The target is a peptidase S24/S26A/S26B/S26C domain-containing protein.

Target sequence: MDSRILKVKIKGDSMWPTFNDGDVITCEHYDGQSVSVGDLVVFAHPFKSDVTCVKRVKSLTEKGYFVEGDNPDPLASEDSHNFGPVSKDAISAFKKE

Starting binder sequence: GLITVNNPSPLDPNYSPELIILMFKTTAKIAATNPKARYRLILMMRELKDRFSPEKREKIAKIADKIEKDGKMTAEEMIKLIEELQ

Here is the predicted structure of the unmutated complex.
């Protein structure tokens, strides 16, 4: 049993064209590992506690990771332009890229 | 373990006017120093104004226009304008 590996199912098109609706990707359980620009993070939405999101890290800040979806449409999903950097405490999984 | 993620859109049809106004304010905090967030705020306002009463719709359109024209508007100034919608 490998408790460090998580399967993550994508709903919606926020990560298009990299991932499509229904895609399942493999992530690692987050426990404080180093996360770099270009990596994916799975995190709790800052204002909707029952919503879990996946986004790409675009920059690192003192307050956390500034994230965006891969979809070039600026209204495809909410990201750090809407809610600011994602705190490390909100991250549950990540994927090194 | 399988986790399902759901990346909500600012255009979610189920968002209430109150949640939309909160989203405008949180985006405005970023927009003061982030040109992409400033553009996104303007775009959100223009896409979402029709969910409001005719009076508030007109106010939102005017706020978006002011933010676009005044590239130096501060977060405090933007938030003050947005709070008039409450």
């Amino acid at each position: 049993m490998d408790s460090r590996i998580l399967k993550v199912k994508i709903k919606g098109d926020s990560m298009w064209p990299t991932f499509n609706d229904g895609d399942v990707i493999t992530c690692e359980h987050y426990d404080g590992q180093s996360v770099s620009v270009g990596d994916l993070v799975v995190f709790a939405h800052p204002f909707k506690s029952d919503v879990t999101c996946v986004k790409r890290v675009k920059s690192l800040t003192e307050k956390g990771y500034f994230v965006e979806g891969d979809n070039p449409d600026p209204l495809a999903s909410e990201d750090s332009h809407n809610f600011g950097p994602v705190s490390k405490d909100a991250i549950s999984a990540f994927k090194k890229e | 373990g399988l986790i399902t993620v759901n990346n909500p859109s600012p255009l979610d049809p189920n968002y209430s006017p109150e949640l939309i106004i909160l989203m405008f304010k949180t985006t405005a905090k970023i927009a003061a120093t982030n040109p992409k967030a400033r553009y996104r705020l303007i775009l959100m306002m223009r896409e979402l104004k029709d969910r409001f009463s005719p009076e508030k719709r007109e106010k939102i359109a005017k706020i978006a226009d002011k933010i676009e024209k005044d590239g130096k508007m501060t977060a405090e100034e933007m938030i003050k304008l947005i709070e008039e919608l409450q």

All structures and binding changes described here are computed from modelled interfaces, not measured.

## Variant 1: P10A

In the starting design, which is the initial baseline, binder loop residue Pro10 rests against target Leu75, Ser77 and Glu78. With P10A, predicted affinity decreases. Ala10 keeps the Leu75 contact and adds a backbone hydrogen bond there, but no longer reaches Ser77 or Glu78. In this background, the proline ring may provide useful surface contact or loop rigidity.

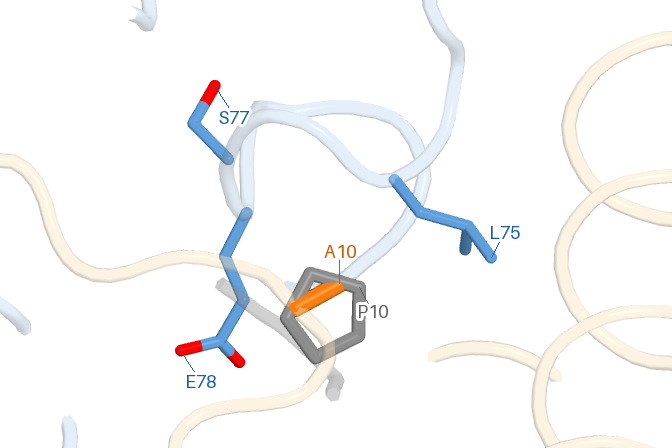
P10A beside target Leu75, Ser77 and Glu78, with the old side chain gray, the new one orange and target residues blue. In every panel, a dashed line is a polar contact in that particular model; the text follows the consensus of the predictions, so the two can differ.

## Variant 2: V5D/P8L/S9K

Val5, on the binder's strand, sits among target Val8, Ile10, Thr52, Cys53 and Val54. In the following loop, Pro8 touches target His45 and Val51, and Ser9 hydrogen-bonds to the target's Leu75 backbone. Predicted affinity decreases sharply with V5D/P8L/S9K. The binder cannot be placed reliably, so no new contacts can be assigned. Charge in a largely nonpolar site is one possible cause.

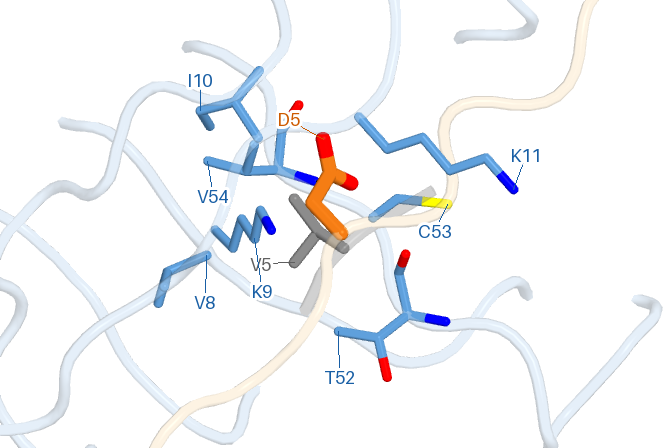
V5D with target Val8 to Lys11 and Thr52 to Val54.

## Variant 3: T27S

T27S removes a methyl group from Thr27, which hydrogen-bonds to target Asn82 from the binder's first helix. The result is a large decrease in predicted affinity. Ser27 bonds to the target's His81 backbone instead, and binder Thr26 loses its bond to the Asn82 backbone. The cost here may come from that local rearrangement more than from serine itself.

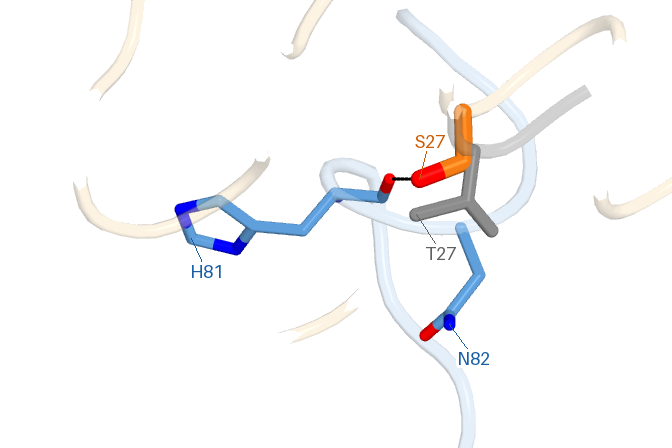
T27S near target His81 and Asn82.

## Variant 4: V5D

V5D alone places a carboxylate where binder Val5 meets target Val8, Ile10 and Thr52 to Val54. Predicted affinity decreases steeply. Asp5 retains the backbone pairing with target Lys9 and Lys11 and bonds to the Val54 backbone, but loses Val8 and Thr52. Binder Asn7 also gives up its hydrogen bonds to target Ser14 and Val54. Stripping water from a charge in this nonpolar site probably costs more than the new bond returns.

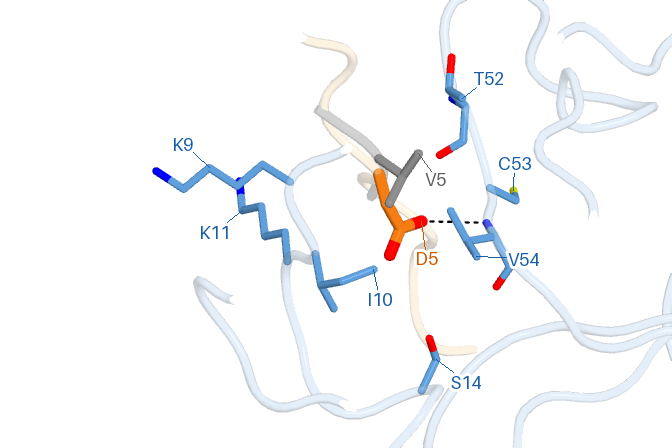
V5D among target Lys9 to Lys11, Ser14 and Thr52 to Val54.

## Variant 5: R40K

Arg40, on the binder's second helix, forms a salt bridge with target Asp79, hydrogen-bonds to Asn82 and the Pro74 backbone, and lies against Pro74 and His81. With R40K, predicted affinity increases, and this variant becomes the baseline. Lys40 preserves the Asp79 and Asn82 interactions, while its backbone partner shifts to target Ser77. The compact ammonium group may fit this cluster of oxygen atoms better than the broad guanidinium.

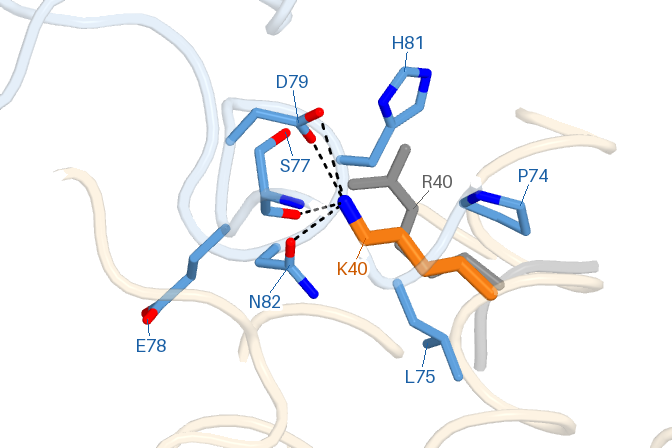
R40K with target Pro74, Ser77, Asp79, His81 and Asn82.

## Variant 6: P10A

P10A is now applied to the Lys40 baseline, where binder Pro10 still touches target Leu75, Ser77 and Glu78. Predicted affinity decreases greatly. Ala10 again engages only Leu75, and gains elsewhere, such as binder Tyr39 against target Pro74, apparently do not compensate. The contacts do not explain why the penalty is larger than before.

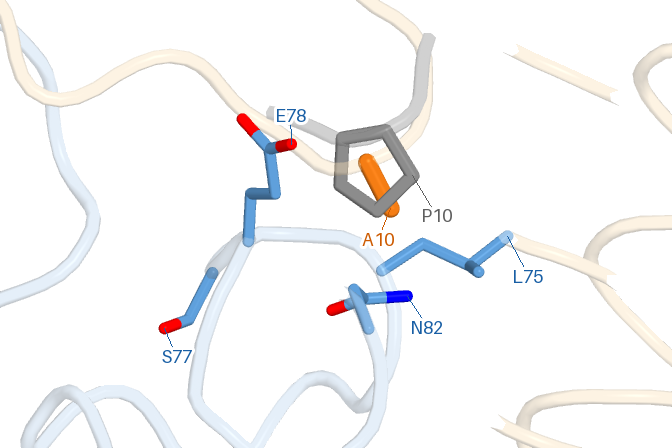
P10A with target Leu75, Ser77, Glu78 and Asn82.

## Variant 7: N7W

Binder loop residue Asn7 hydrogen-bonds to target Lys55 and the Val54 backbone. N7W decreases predicted affinity. Trp7 makes neither bond and only leans on target Gly12, which suggests that a small polar side chain serves this site better than aromatic bulk.

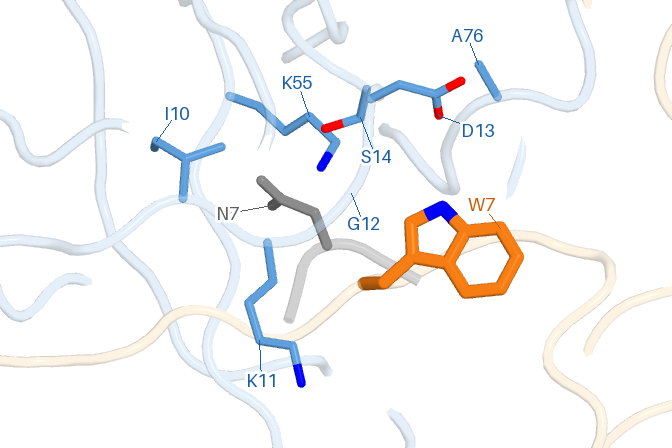
N7W near target Ile10 to Ser14, Lys55 and Ala76.

## Variant 8: V5P/K36A/L43N

V5P/K36A/L43N alters binder Val5, in the site lined by target Val8 and Ile10, and two residues of the second helix. Of these, Lys36 pairs with target Glu68 and touches His81, while Leu43 covers target Pro74 and Leu75. Predicted affinity decreases. Pro5, which has no amide hydrogen, loses the backbone pairing with target Lys9 and Lys11, Ala36 loses the salt bridge, and Asn43 loses Pro74. Any of these could contribute.

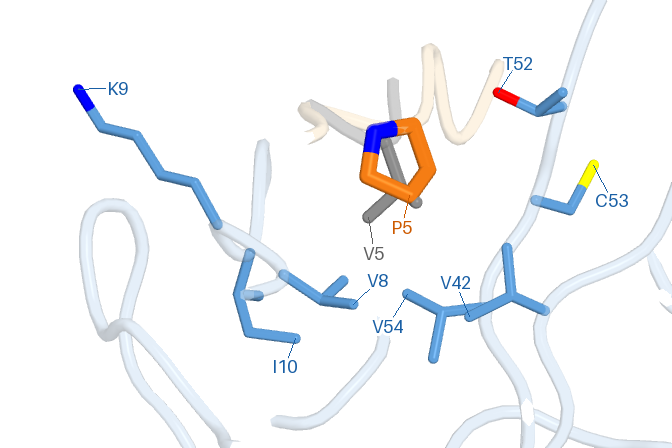
V5P with target Val8 to Ile10, Val42 and Thr52 to Val54.

## Variant 9: P8L

Binder Pro8 touches target Val51 and shares a backbone hydrogen bond with Glu78. P8L leaves predicted affinity essentially unchanged and is not kept. Leu8 maintains both interactions and also reaches target Lys48, so the proline ring seems dispensable at this loop position.

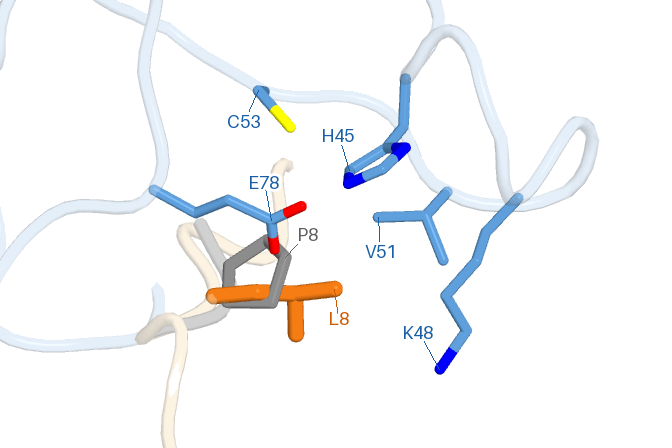
P8L beside target His45, Lys48, Val51, Cys53 and Glu78.

## Variant 10: Y15D

Y15D replaces a binder loop tyrosine that lies against target Lys48 and Glu78 and hydrogen-bonds to the latter. Predicted affinity increases, and Y15D joins R40K in the baseline. Asp15 forms a salt bridge with Lys48, which plausibly outweighs repulsion from the nearby Glu78. Binder Met23 also shifts from target Glu78 to His45 and Phe47, and that may help.

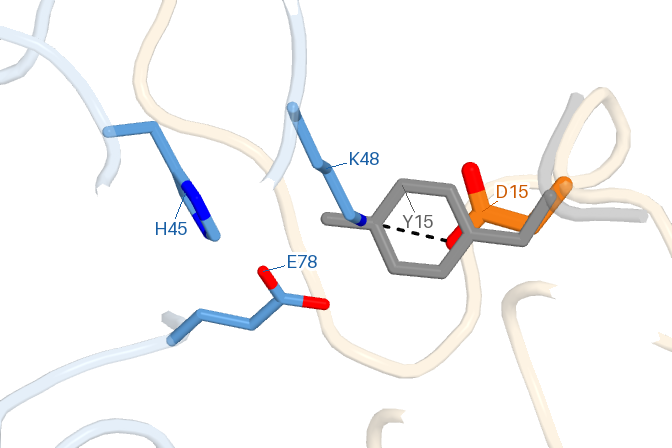
Y15D with target His45, Lys48 and Glu78.

## Variant 11: P10A

On the R40K/Y15D baseline, P10A again removes the binder ring that contacts target Leu75, Ser77 and Glu78. Predicted affinity holds roughly steady, and Pro10 stays. Ala10 makes the same Leu75 contacts as before, while binder Asn7 gains interactions with target Lys11 and Val54. The value of proline appears to depend on its surroundings, though the contacts do not clearly show how.

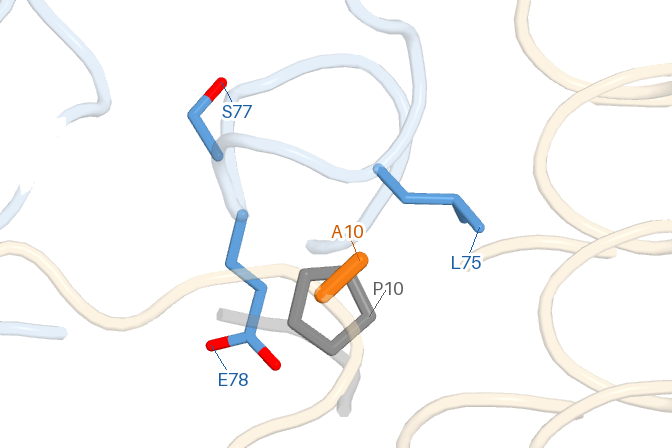
P10A next to target Leu75, Ser77 and Glu78.

## Variant 12: E47K

E47K reverses the charge of Glu47, which touches target Leu75 from the binder's second helix. There is no appreciable change in predicted affinity, and the baseline stands. Lys47 makes the same contact, probably through the aliphatic stem that both side chains share.

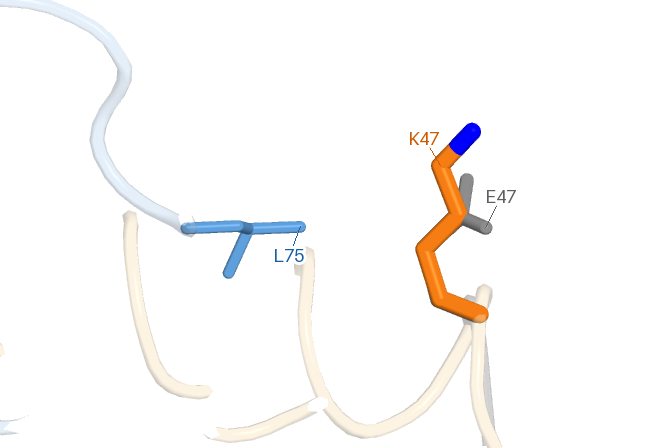
E47K beside target Leu75.

## Variant 13: P8A/L11T/M23W

In the binder loop, Pro8 contacts target Val51 and Cys53, and Leu11 contacts target Leu75. On the first helix, Met23 meets target His45, Phe47 and Asn82. P8A/L11T/M23W brings a large decrease in predicted affinity. Trp23 extends to target Lys48, Glu78 and Phe83, but Ala8 loses Val51 and Cys53, and Thr11 only grazes Leu75. Either looser loop packing or crowding by tryptophan could be responsible.

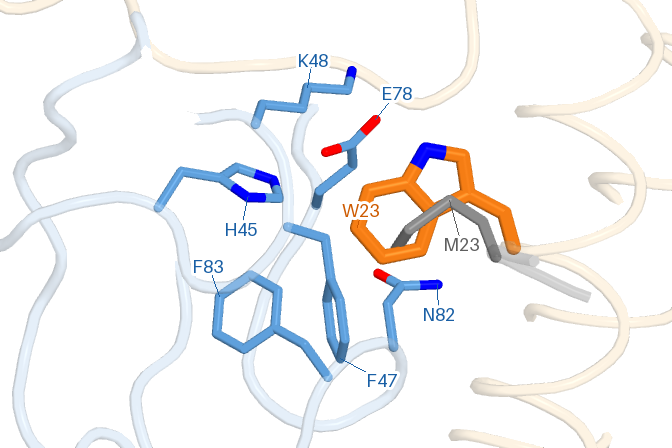
M23W among target His45, Phe47, Lys48, Glu78, Asn82 and Phe83.

## Variant 14: G1S/K36T/K40Q

G1S/K36T/K40Q changes binder Gly1, whose backbone pairs with target Lys7, and the lysines that form salt bridges with target Glu68 and Asp79. Predicted affinity decreases sharply. Ser1 keeps its backbone bond, and Gln40 hydrogen-bonds to target Pro74 and Asn82, but both salt bridges disappear. Lost charge pairing is the likeliest cause, although no mutation is isolated.

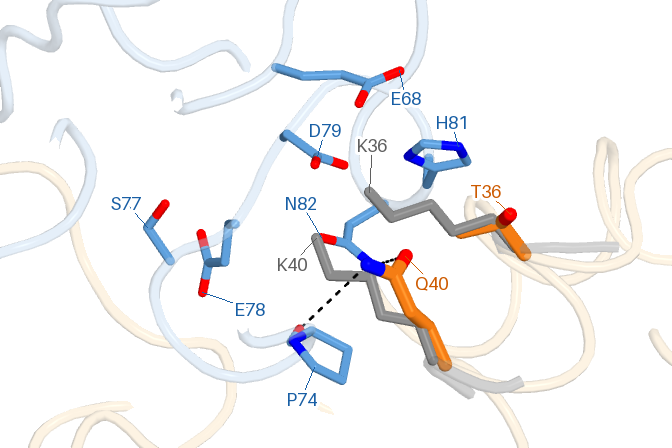
K40Q and K36T with target Glu68, Pro74, Asp79, His81 and Asn82.

## Variant 15: N6S/M23Q/M44D

Binder Asn6 pairs with the target's Thr52 backbone, and binder Met23 contacts target His45, Phe47 and Asn82. Met44, on the second helix, only skims target Leu75 and Asn82. With N6S/M23Q/M44D, predicted affinity decreases greatly. No dependable bound arrangement emerges, so contacts offer no explanation. Polar replacements for both methionines might disturb the interface or the packing of the binder's own helices.

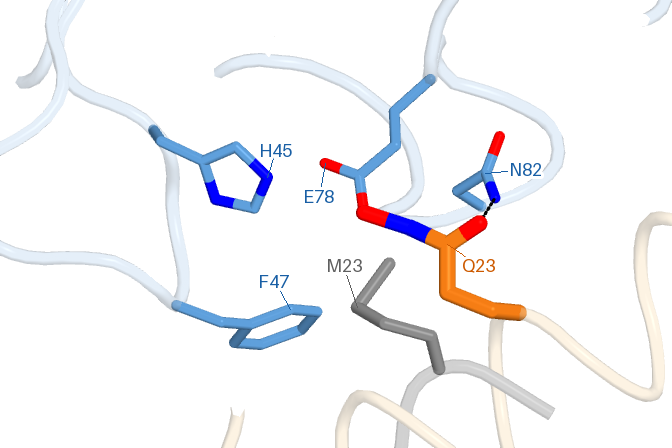
M23Q with target His45, Phe47, Glu78 and Asn82.

## Variant 16: N6D/S9H/I30H

Binder Asn6 and Ser9 hydrogen-bond to the target backbone at Thr52 and Leu75, respectively, while Ile30 on the first helix rests on target His81 and Gly84. A steep decrease in predicted affinity follows N6D/S9H/I30H. Asp6 gains a salt bridge with target Lys11, and His9 reaches target Ala76. However, His30 trades its packing for a bond to the Gly84 backbone, and binder Leu11 leaves Leu75. The nonpolar losses may outweigh the gains.

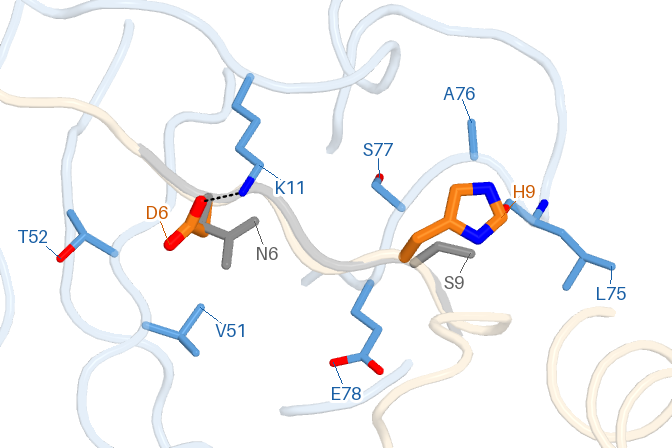
S9H and N6D near target Lys11, Val51, Thr52 and Leu75 to Glu78.

## Variant 17: G1E

G1E adds an acidic side chain at the binder's N-terminus, where Gly1 bonds to the backbone of target Lys7. Predicted affinity is about the same, so glycine is retained. Glu1 keeps that bond and touches target Leu6, consistent with a position that works mainly through its backbone.

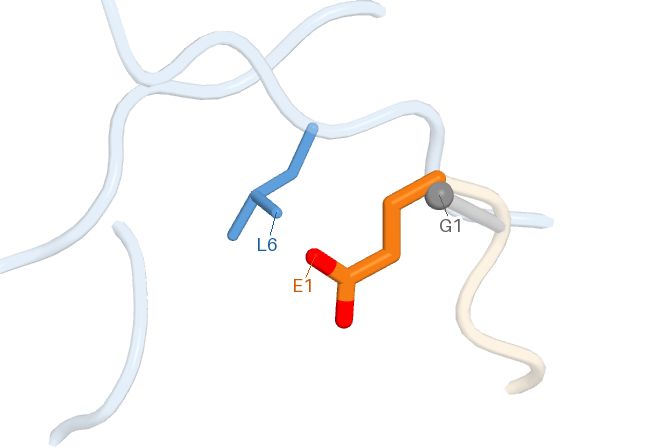
G1E beside target Leu6.

## Variant 18: A37N

Ala37, on the binder's second helix, sits against target His81. A37N decreases predicted affinity by a wide margin. Asn37 hydrogen-bonds to both the side chain and backbone of His81, but binder Lys36 loses contact with that residue, and binder Asn7 loses its bond to target Lys55. A small side chain probably lets the helix seat in a way that added polar bonds cannot replace.

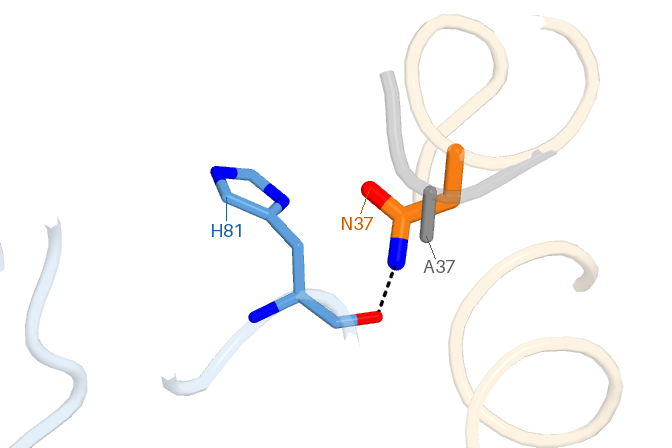
A37N against target His81.

## Variant 19: I3V/V5A/T27S

I3V/V5A/T27S trims three binder side chains. Ile3 pairs with the target backbone at Lys7 and Lys9, Val5 occupies the site by target Val8 and Ile10, and Thr27 touches and hydrogen-bonds to target Asn82. Predicted affinity increases, and all three mutations enter the baseline.

Val3 gains contact with target Leu6. Ala5 loses Val8 and Ile10 but keeps its backbone pairing and its contacts with target Thr52 to Val54. Ser27 bonds to the target backbone at His81 and Asn82, and binder Asp12 gains a salt bridge with target Lys48. Binder Thr26 also retains the Asn82 bond lost in variant 3, which may explain why serine is acceptable here. The gain cannot be assigned to any one mutation.

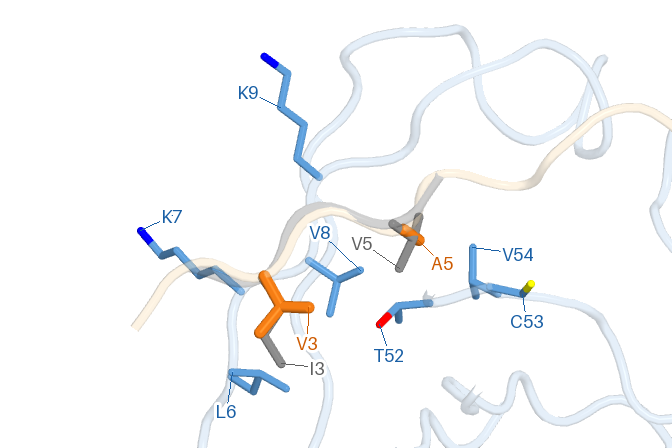
V5A and I3V with target Leu6 to Lys9 and Thr52 to Val54.

## Final design

The best design is variant 19, which carries I3V/V5A/Y15D/T27S/R40K. Its predicted affinity is far higher than that of the starting design, and its interface is modelled with confidence.

Final binder sequence: GLVTANNPSPLDPNDSPELIILMFKTSAKIAATNPKARYKLILMMRELKDRFSPEKREKIAKIADKIEKDGKMTAEEMIKLIEELQ

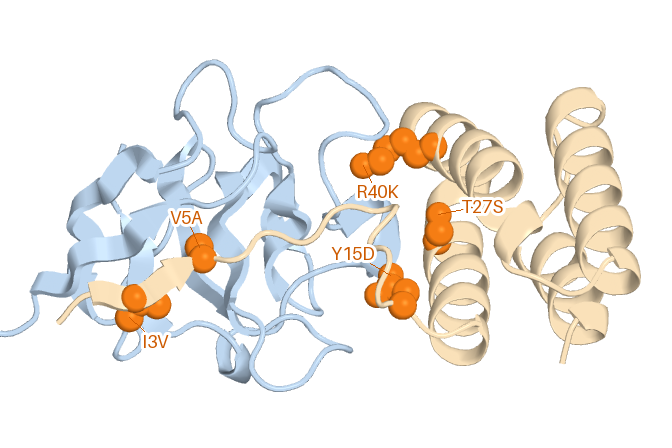
The final complex, with the target pale blue, the binder pale orange and the side chains that differ from the start as orange spheres.

## What the predictions favor

The predictions favor a binder strand whose backbone pairs with target Lys7, Lys9 and Lys11 through positions 1, 3 and 5. Position 5 suits a small nonpolar residue, valine or alanine. Aspartate is strongly disfavored there, and proline removes the pairing. In the binder loop, the preferred residues are a hydrogen-bonding asparagine at 7 over tryptophan, and aspartate at 15 facing target Lys48. Proline is the safer choice at 10, and Leu11 joins it against target Leu75.

On the binder's helices, the clearest preferences are lysine at 40, paired with target Asp79, and alanine at 37, against target His81. Position 27 carries a small hydroxyl side chain near target Asn82, with serine favored only in combination. Variants with several mutations give less direct support for keeping binder Lys36 opposite target Glu68 and nonpolar residues of moderate size at 23, 30 and 43.

Binder positions 1, 8 and 47 tolerate the single substitutions tried. Elsewhere, the predictions argue against burying charge, removing the helical salt bridges, or gaining a hydrogen bond at the expense of close nonpolar packing.